The target is a 2Fe-2S iron-sulfur cluster binding domain-containing protein from Bacteroidota.

Target sequence: MKSEEVVKDAVVTIIIDDDEFEYVHHDIKENIVDAAQEEDIDAPFSCMSGVCSSCRAKLLEGKVVMDQTHSLTEEEIEEGFILTCQARPAAKKIVISFDEL

Starting nanobody, numbered sequentially along the chain: QVQLVESGGGVVQPGRSLRLSCAASGSDFPLGHEGWYRQAPGKQRELVASIIIRRGTTNYADSVKGRFTISRDNSKNTMYLQMNSLKPEDTAVYYCYAVFIDRDDDGDIEIAMYWGQGTQVTVSS

Backbone model:
Amino acid sequence: MKSEEVVKDAVVTIIIDDDEFEYVHHDIKENIVDAAQEEDIDAPFSCMSGVCSSCRAKLLEGKVVMDQTHSLTEEEIEEGFILTCQARPAAKKIVISFDEL
Amino acid sequence: QVQLVESGGGVVQPGRSLRLSCAASGSDFPLGHEGWYRQAPGKQRELVASIIIRRGTTNYADSVKGRFTISRDNSKNTMYLQMNSLKPEDTAVYYCYAVFIDRDDDGDIEIAMYWGQGTQVTVSS
Repeated sequence: MKSEEVVKDAVVTIIIDDDEFEYVHHDIKENIVDAAQEEDIDAPFSCMSGVCSSCRAKLLEGKVVMDQTHSLTEEEIEEGFILTCQARPAAKKIVISFDEL
Repeated sequence: QVQLVESGGGVVQPGRSLRLSCAASGSDFPLGHEGWYRQAPGKQRELVASIIIRRGTTNYADSVKGRFTISRDNSKNTMYLQMNSLKPEDTAVYYCYAVFIDRDDDGDIEIAMYWGQGTQVTVSS
């Protein structure tokens, strides 16, 4: 069951332009981008329509669950790219990077 | 639960070779890609080599090109890093990693990145 795999209070590290930002992901129903915004982390996103890949990041540690991956190719998924606007933590520690384009 | 076990590290003289192994256990999920990072004291962790499993595509850091070769034995679920012409600058803890992808019946995708515990490689006279 999907909700059983999502982890409450995951510690999420976001790497943007070589800077690291850390927050605790309290709400298991929230995606990473929305949760980061609530913590005043200015993560890149412009995917208002859900069809672009501006929320794309690379998973460097941990596990996430995603509902939709339409703007990722199969090759990108195999390389560890995620859509942070569709992703929720599934491990207690998550590291993602927006610098791995 | 997936476990990655590195082996093959050690202390060697400059110019010698080592082969690192990374055996994956506890997993039957589709493997997307895997590789090696290293971290020397006081330095940032850096990617050394990677391989995309389906395509066989390899990537190497410029500092190891021509000296290191990544390969995989799919029948043993084991990845190797052949390190030739070792230099003192190669001294580091080497970590293998693997990215796994699992799709459930609802169409959700779970992506997981696992790390080994690290194996020390020391190149000194």

All structures and binding effects here are computed predictions, not experimental findings.

## Candidate 1: I101→V, D108→N, A112→L

In the binder's CDR3 loop, I101 touches target I77 and E78, D108 sits near the like-charged target D67, and A112 meets target K63. For these replacements, predicted binding is lower, so the starting design remains the running best. V101 loses E78, N108 touches target V65, and L112 keeps K63. No single replacement can be blamed.

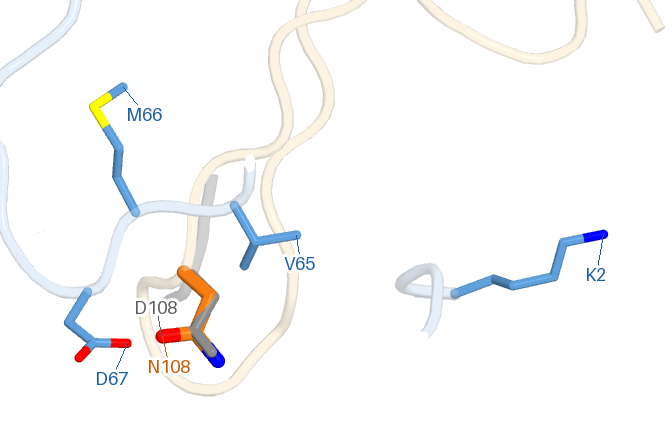
D108→N, with the old side chain gray, the new one orange, and target K2, V65, M66 and D67 blue. Each close-up shows one of several predicted models, with close polar atoms joined by dashes; some don't hold up in repeat predictions, and the text doesn't count them.

## Candidate 2: E110→L

Binder E110 touches target V65 and forms a salt bridge with K63, but lies near target E5. The predicted call on E110→L is enhanced binding, and it is carried forward. L110 rests against target K2 and E5, while binder D102 gains a salt bridge to K2. Relief of charge repulsion, together with the new bridge, probably outweighs the lost one.

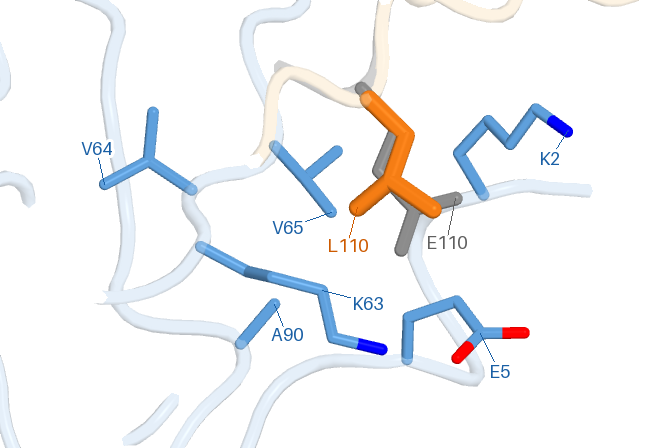
E110→L among target K2, E5, K63 and V65.

## Candidate 3: I52→F, I111→V

Binder I52, in CDR2, touches target helix residues E78 and E79. Binder I111 contacts target L59, V64, G80 and I82. What this variant does to predicted binding, relative to the running best, is improve it, and both replacements stay. F52 adds target E75, while V111 keeps only its backbone hydrogen bond to V64. Broader coverage of the helix may explain the gain, though neither replacement is tested alone.

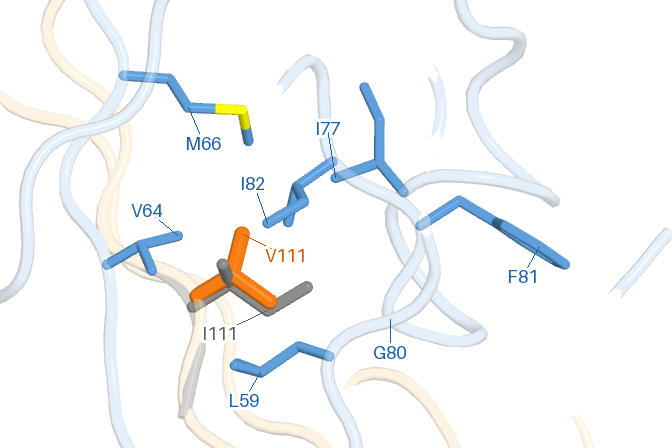
I111→V beside target L59, V64, G80 and I82.

## Candidate 4: F52→N, I109→L

Binder F52 covers target E75, E78 and E79; binder I109 touches target T69 and pairs with the M66 backbone. For this pair, modelled binding is lower, and both are dropped. N52 trades the ring's packing for a hydrogen bond to E78, L109 adds target I77, and binder D102 loses its salt bridge. Either loss could matter.

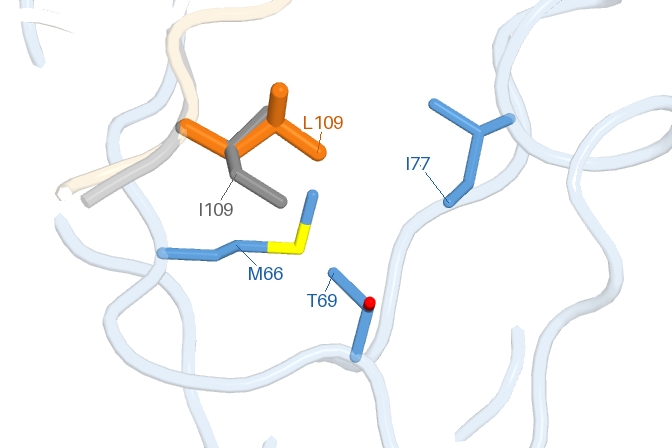
I109→L with target M66, T69 and I77.

## Candidate 5: I101→V, I109→V, M113→L

Binder I101 touches target I77 and E78, I109 meets target M66 and T69, and M113 lies along target strand residues L59 to E61. The prediction is enhanced binding, making this the running best. Both valines keep those contacts, L113 narrows its packing to L59, and binder L110 gains target E5 and V65. The shorter side chains may let the loop settle better, but the contacts offer no clear explanation.

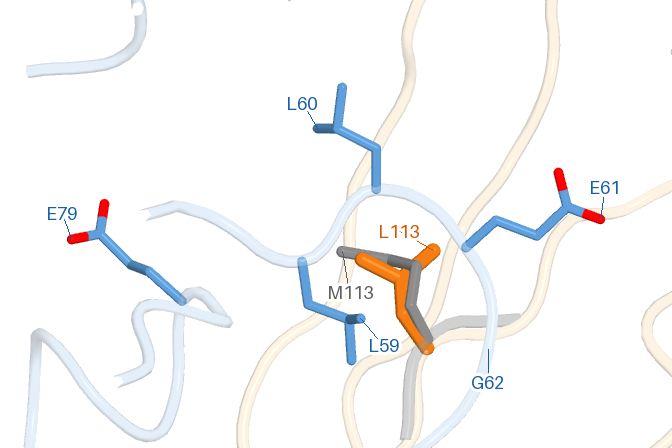
M113→L beside target L59, L60, E61 and G62.

## Candidate 6: A112→D

Binder A112 rests against target K63. What A112→D does to predicted binding is reduce it, so alanine stays. D112 keeps the contact and even adds a salt bridge to K63, so the contacts do not explain the loss. Perhaps stripping water from the carboxylate costs more than the bridge returns.

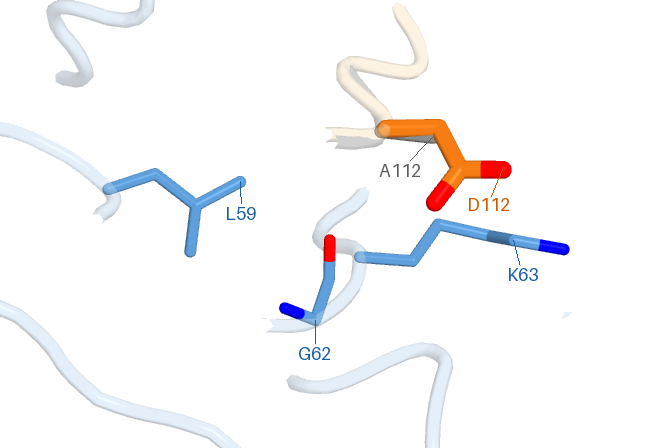
A112→D near target L59, G62 and K63.

## Candidate 7: G32→A, D108→R

Binder G32, in CDR1, grazes target E78, and binder D108 touches target K2 while lying near D67. For these replacements, predicted binding is steady, and neither is kept. A32 sits against E78, but binder H33 and V99 stop packing there. R108 meets target V65 and approaches target R88, apparently exchanging one repulsion for another.

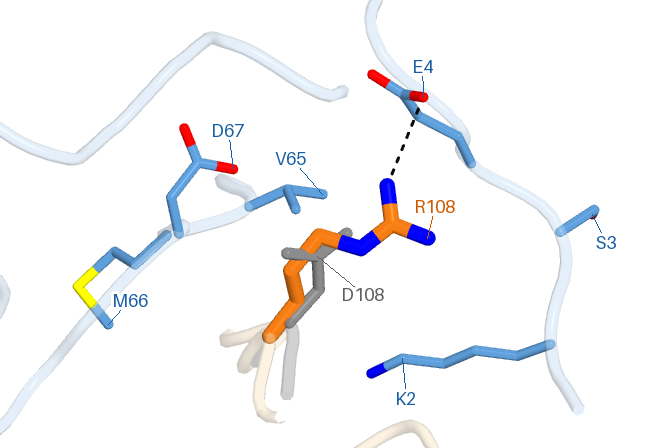
D108→R with target K2, V65 and D67.

## Candidate 8: R54→F, V99→Y, R103→W

Binder R54 brushes target E74, binder R103 forms a salt bridge with it, and binder V99 touches target E78 and E79. The predicted call is reduced binding, so the running best stands. F54 finds no lasting contact, Y99 shifts to target K58, L59 and G80, and W103 meets target I77. Losing positive charge and packing at an acidic surface is a plausible cause.

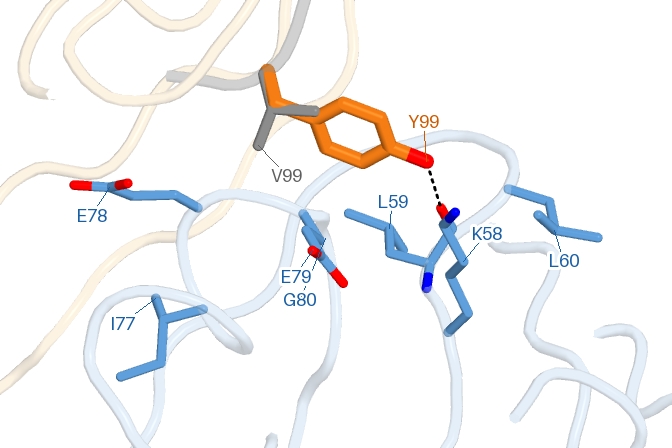
V99→Y among target K58, L59, E78, E79 and G80.

## Candidate 9: V111→I, L113→V

Binder V111 and L113 pair with the backbones of target V64 and G62, and L113 also touches target L59. What this variant does to modelled binding is essentially nothing, and it is set aside. I111 adds target I77 and G80, and V113 adds target L60. Both backbone bonds persist and may matter more than these small aliphatic differences.

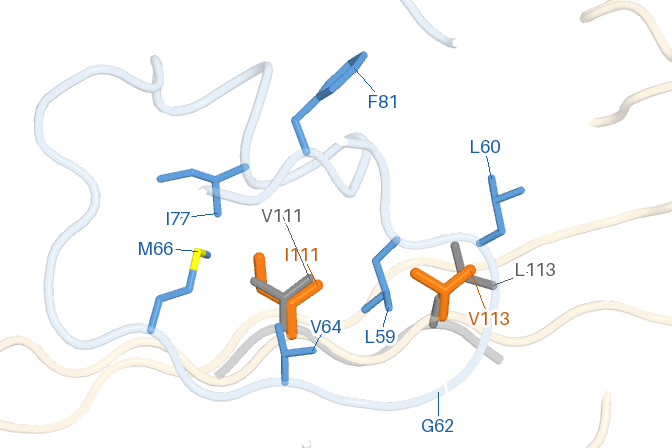
V111→I and L113→V along target L59, L60, G62, V64 and I77.

## Candidate 10: R55→K

Binder R55, in CDR2, forms a salt bridge with target E75. For R55→K, predicted binding is steady, and arginine stays. K55 only skims E75, suggesting that a nearby positive charge is enough.

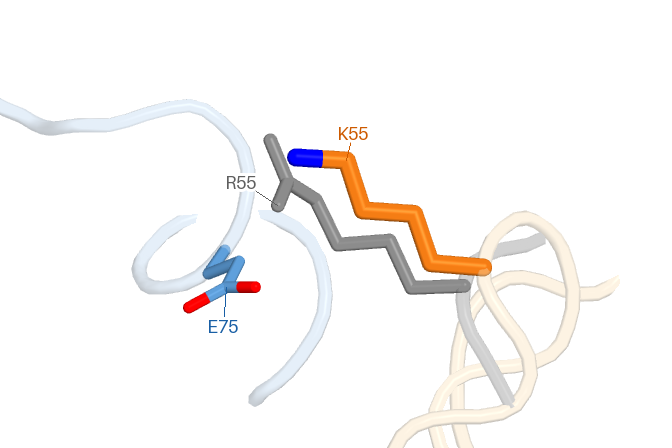
R55→K beside target E75.

## Candidate 11: R103→I, G107→F, L110→V

In CDR3, R103 bridges to target E74, G107 grazes target M66 and D67, and L110 touches target K2, E5 and V65. The prediction is about the same binding, and nothing is carried forward. I103 lies against target E74 and I77, F107 against M1, and V110 against K2 and K63. Binder R54 takes over the E74 bridge, which may compensate.

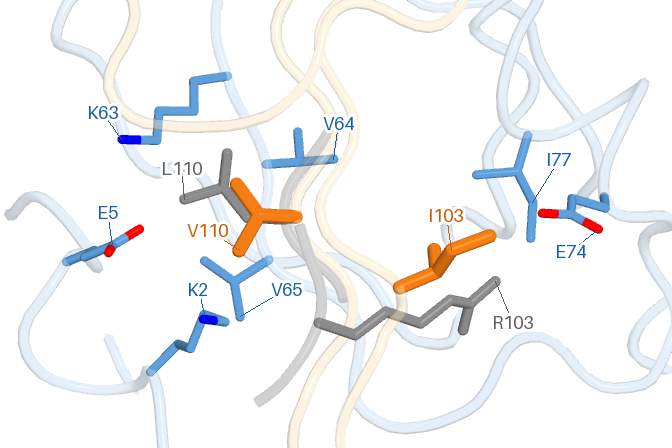
L110→V and R103→I with target K2, E5, K63, E74 and I77.

## Candidate 12: F29→Y, L113→F

Binder F29, in CDR1, has no consistent partner, while the L113 side chain touches target L59. What this pair does to predicted binding is improve it, giving a new running best. Y29 hydrogen-bonds to target E5, F113 spans target L59 to E61, and binder V111 gains target L59 and I82. The added hydroxyl, the broader ring, or both could be responsible.

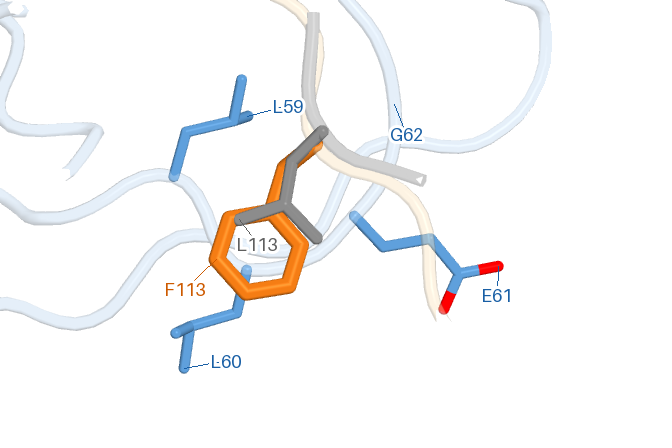
L113→F against target L59, L60, E61 and G62.

## Candidate 13: D104→W, A112→Y

Binder D104 hydrogen-bonds to the backbone of target K2, and binder A112 meets target K63. For these replacements, computed binding is lower, and both are dropped. The rings still touch those lysines, but the hydrogen bond disappears, and binder D102 and D108 also lose K2. Disrupting this acidic cluster probably contributes.

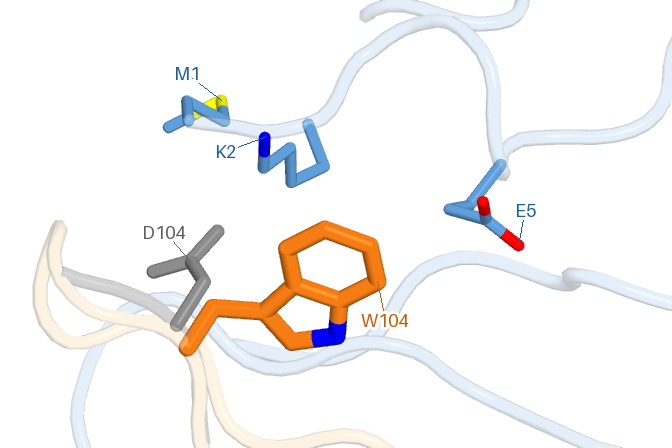
D104→W near target M1, K2 and E5.

## Candidate 14: H33→K, F52→N, A112→W

Binder H33, in CDR1, and F52 both touch target E78 and E79, with F52 also reaching E75. Binder A112 meets target K63. The predicted call is greatly reduced binding, and the running best stands. K33 and N52 hydrogen-bond to E78, K33 keeps E79, and W112 keeps K63. Both F52→N and enlargement at 112 appear in earlier losses, so either may contribute, as may K33.

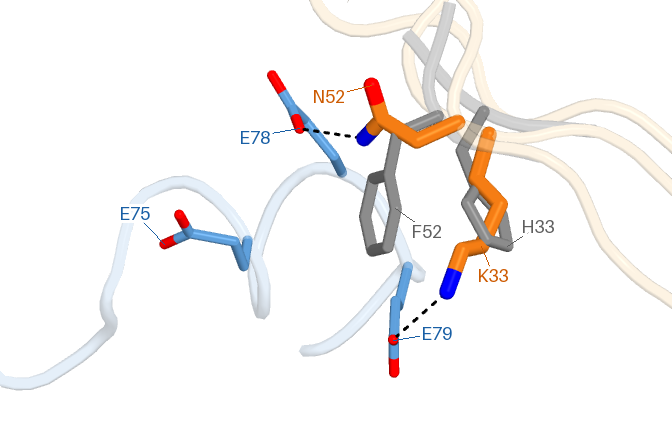
H33→K and F52→N with target E75, E78 and E79.

## Candidate 15: R55→E, V111→Y

Binder R55 forms salt bridges with target E75 and E78, while binder V111 sits against target L59 and I82. What this variant does to predicted binding is reduce it sharply, and it is discarded. E55 loses contact, probably repelled by the glutamates. Y111 adds hydrogen bonds to the backbone of target I77 and G80, yet binder F52 and V99 lose helix contacts, perhaps displaced by its bulk.

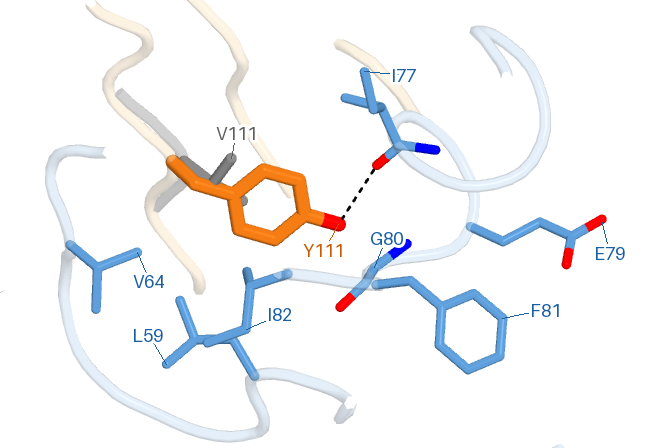
V111→Y among target L59, I77, G80 and I82.

## Candidate 16: H33→N, F113→R

Binder H33 touches target E78 and E79, and binder F113 covers target L59 to E61. For this pair, expected binding is steady, and neither is adopted. N33 keeps only E78. R113 retains L60 and hydrogen-bonds to the backbone of L59 and E79, possibly offsetting lost packing and the nearby positive charge of target K58.

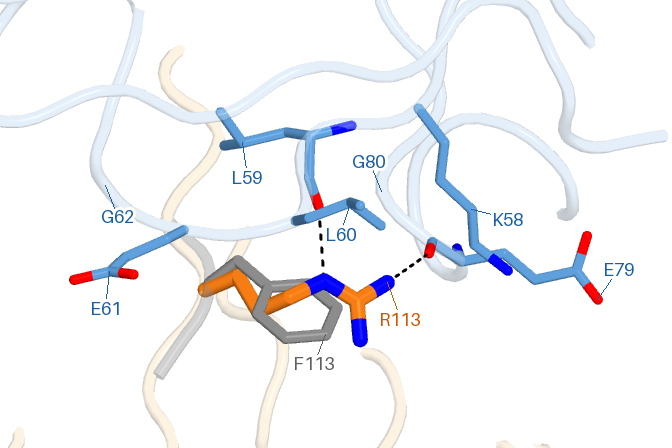
F113→R beside target K58, L59, L60 and E79.

## Candidate 17: R103→K

In the running best, binder R103 only brushes target K2, T69 and I77. The prediction for R103→K is essentially no effect on binding, and arginine stays. K103 has no persistent partner, suggesting that this position contributes little here.

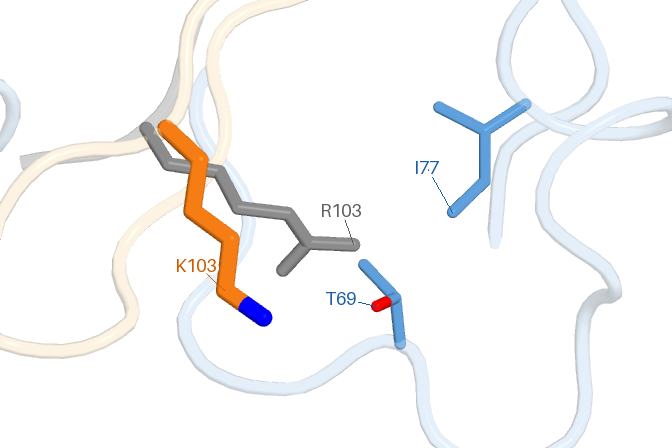
R103→K near target T69 and I77.

## What the predictions favor

The overall best is candidate 12, which carries F29→Y, I52→F, I101→V, I109→V, E110→L, I111→V and M113→F. It is predicted to bind far better than the start, and its interface is modelled with confidence.

Final sequence: QVQLVESGGGVVQPGRSLRLSCAASGSDYPLGHEGWYRQAPGKQRELVASIFIRRGTTNYADSVKGRFTISRDNSKNTMYLQMNSLKPEDTAVYYCYAVFVDRDDDGDVLVAFYWGQGTQVTVSS

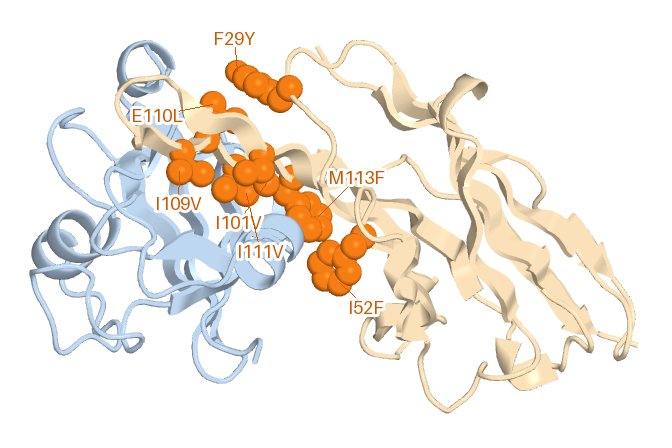
The final complex, with the target pale blue, the binder pale orange, and side chains that differ from the start as orange spheres.

The predictions favor a CDR3 whose positions 109, 111 and 113 pair with the backbone of target M66, V64 and G62. Compact aliphatic side chains suit 109 and 111, leucine beats glutamate at 110, and alanine is preferred at 112, where every larger residue tried belongs to a losing candidate. Position 113 holds phenylalanine but appears tolerant.

Against the target's acidic helix, the favored binder places phenylalanine at 52 and a positive charge at 55, supported by packing from H33, V99 and V101. Near the target's N-terminus, binder D102 and D104 hold target K2, and binder Y29 hydrogen-bonds to target E5.

The predictions argue against aspartate at 112 and, on the weaker evidence of combined replacements, against asparagine at 52, negative charge at 55, and bulky aromatics at 99, 104, 111 or 112.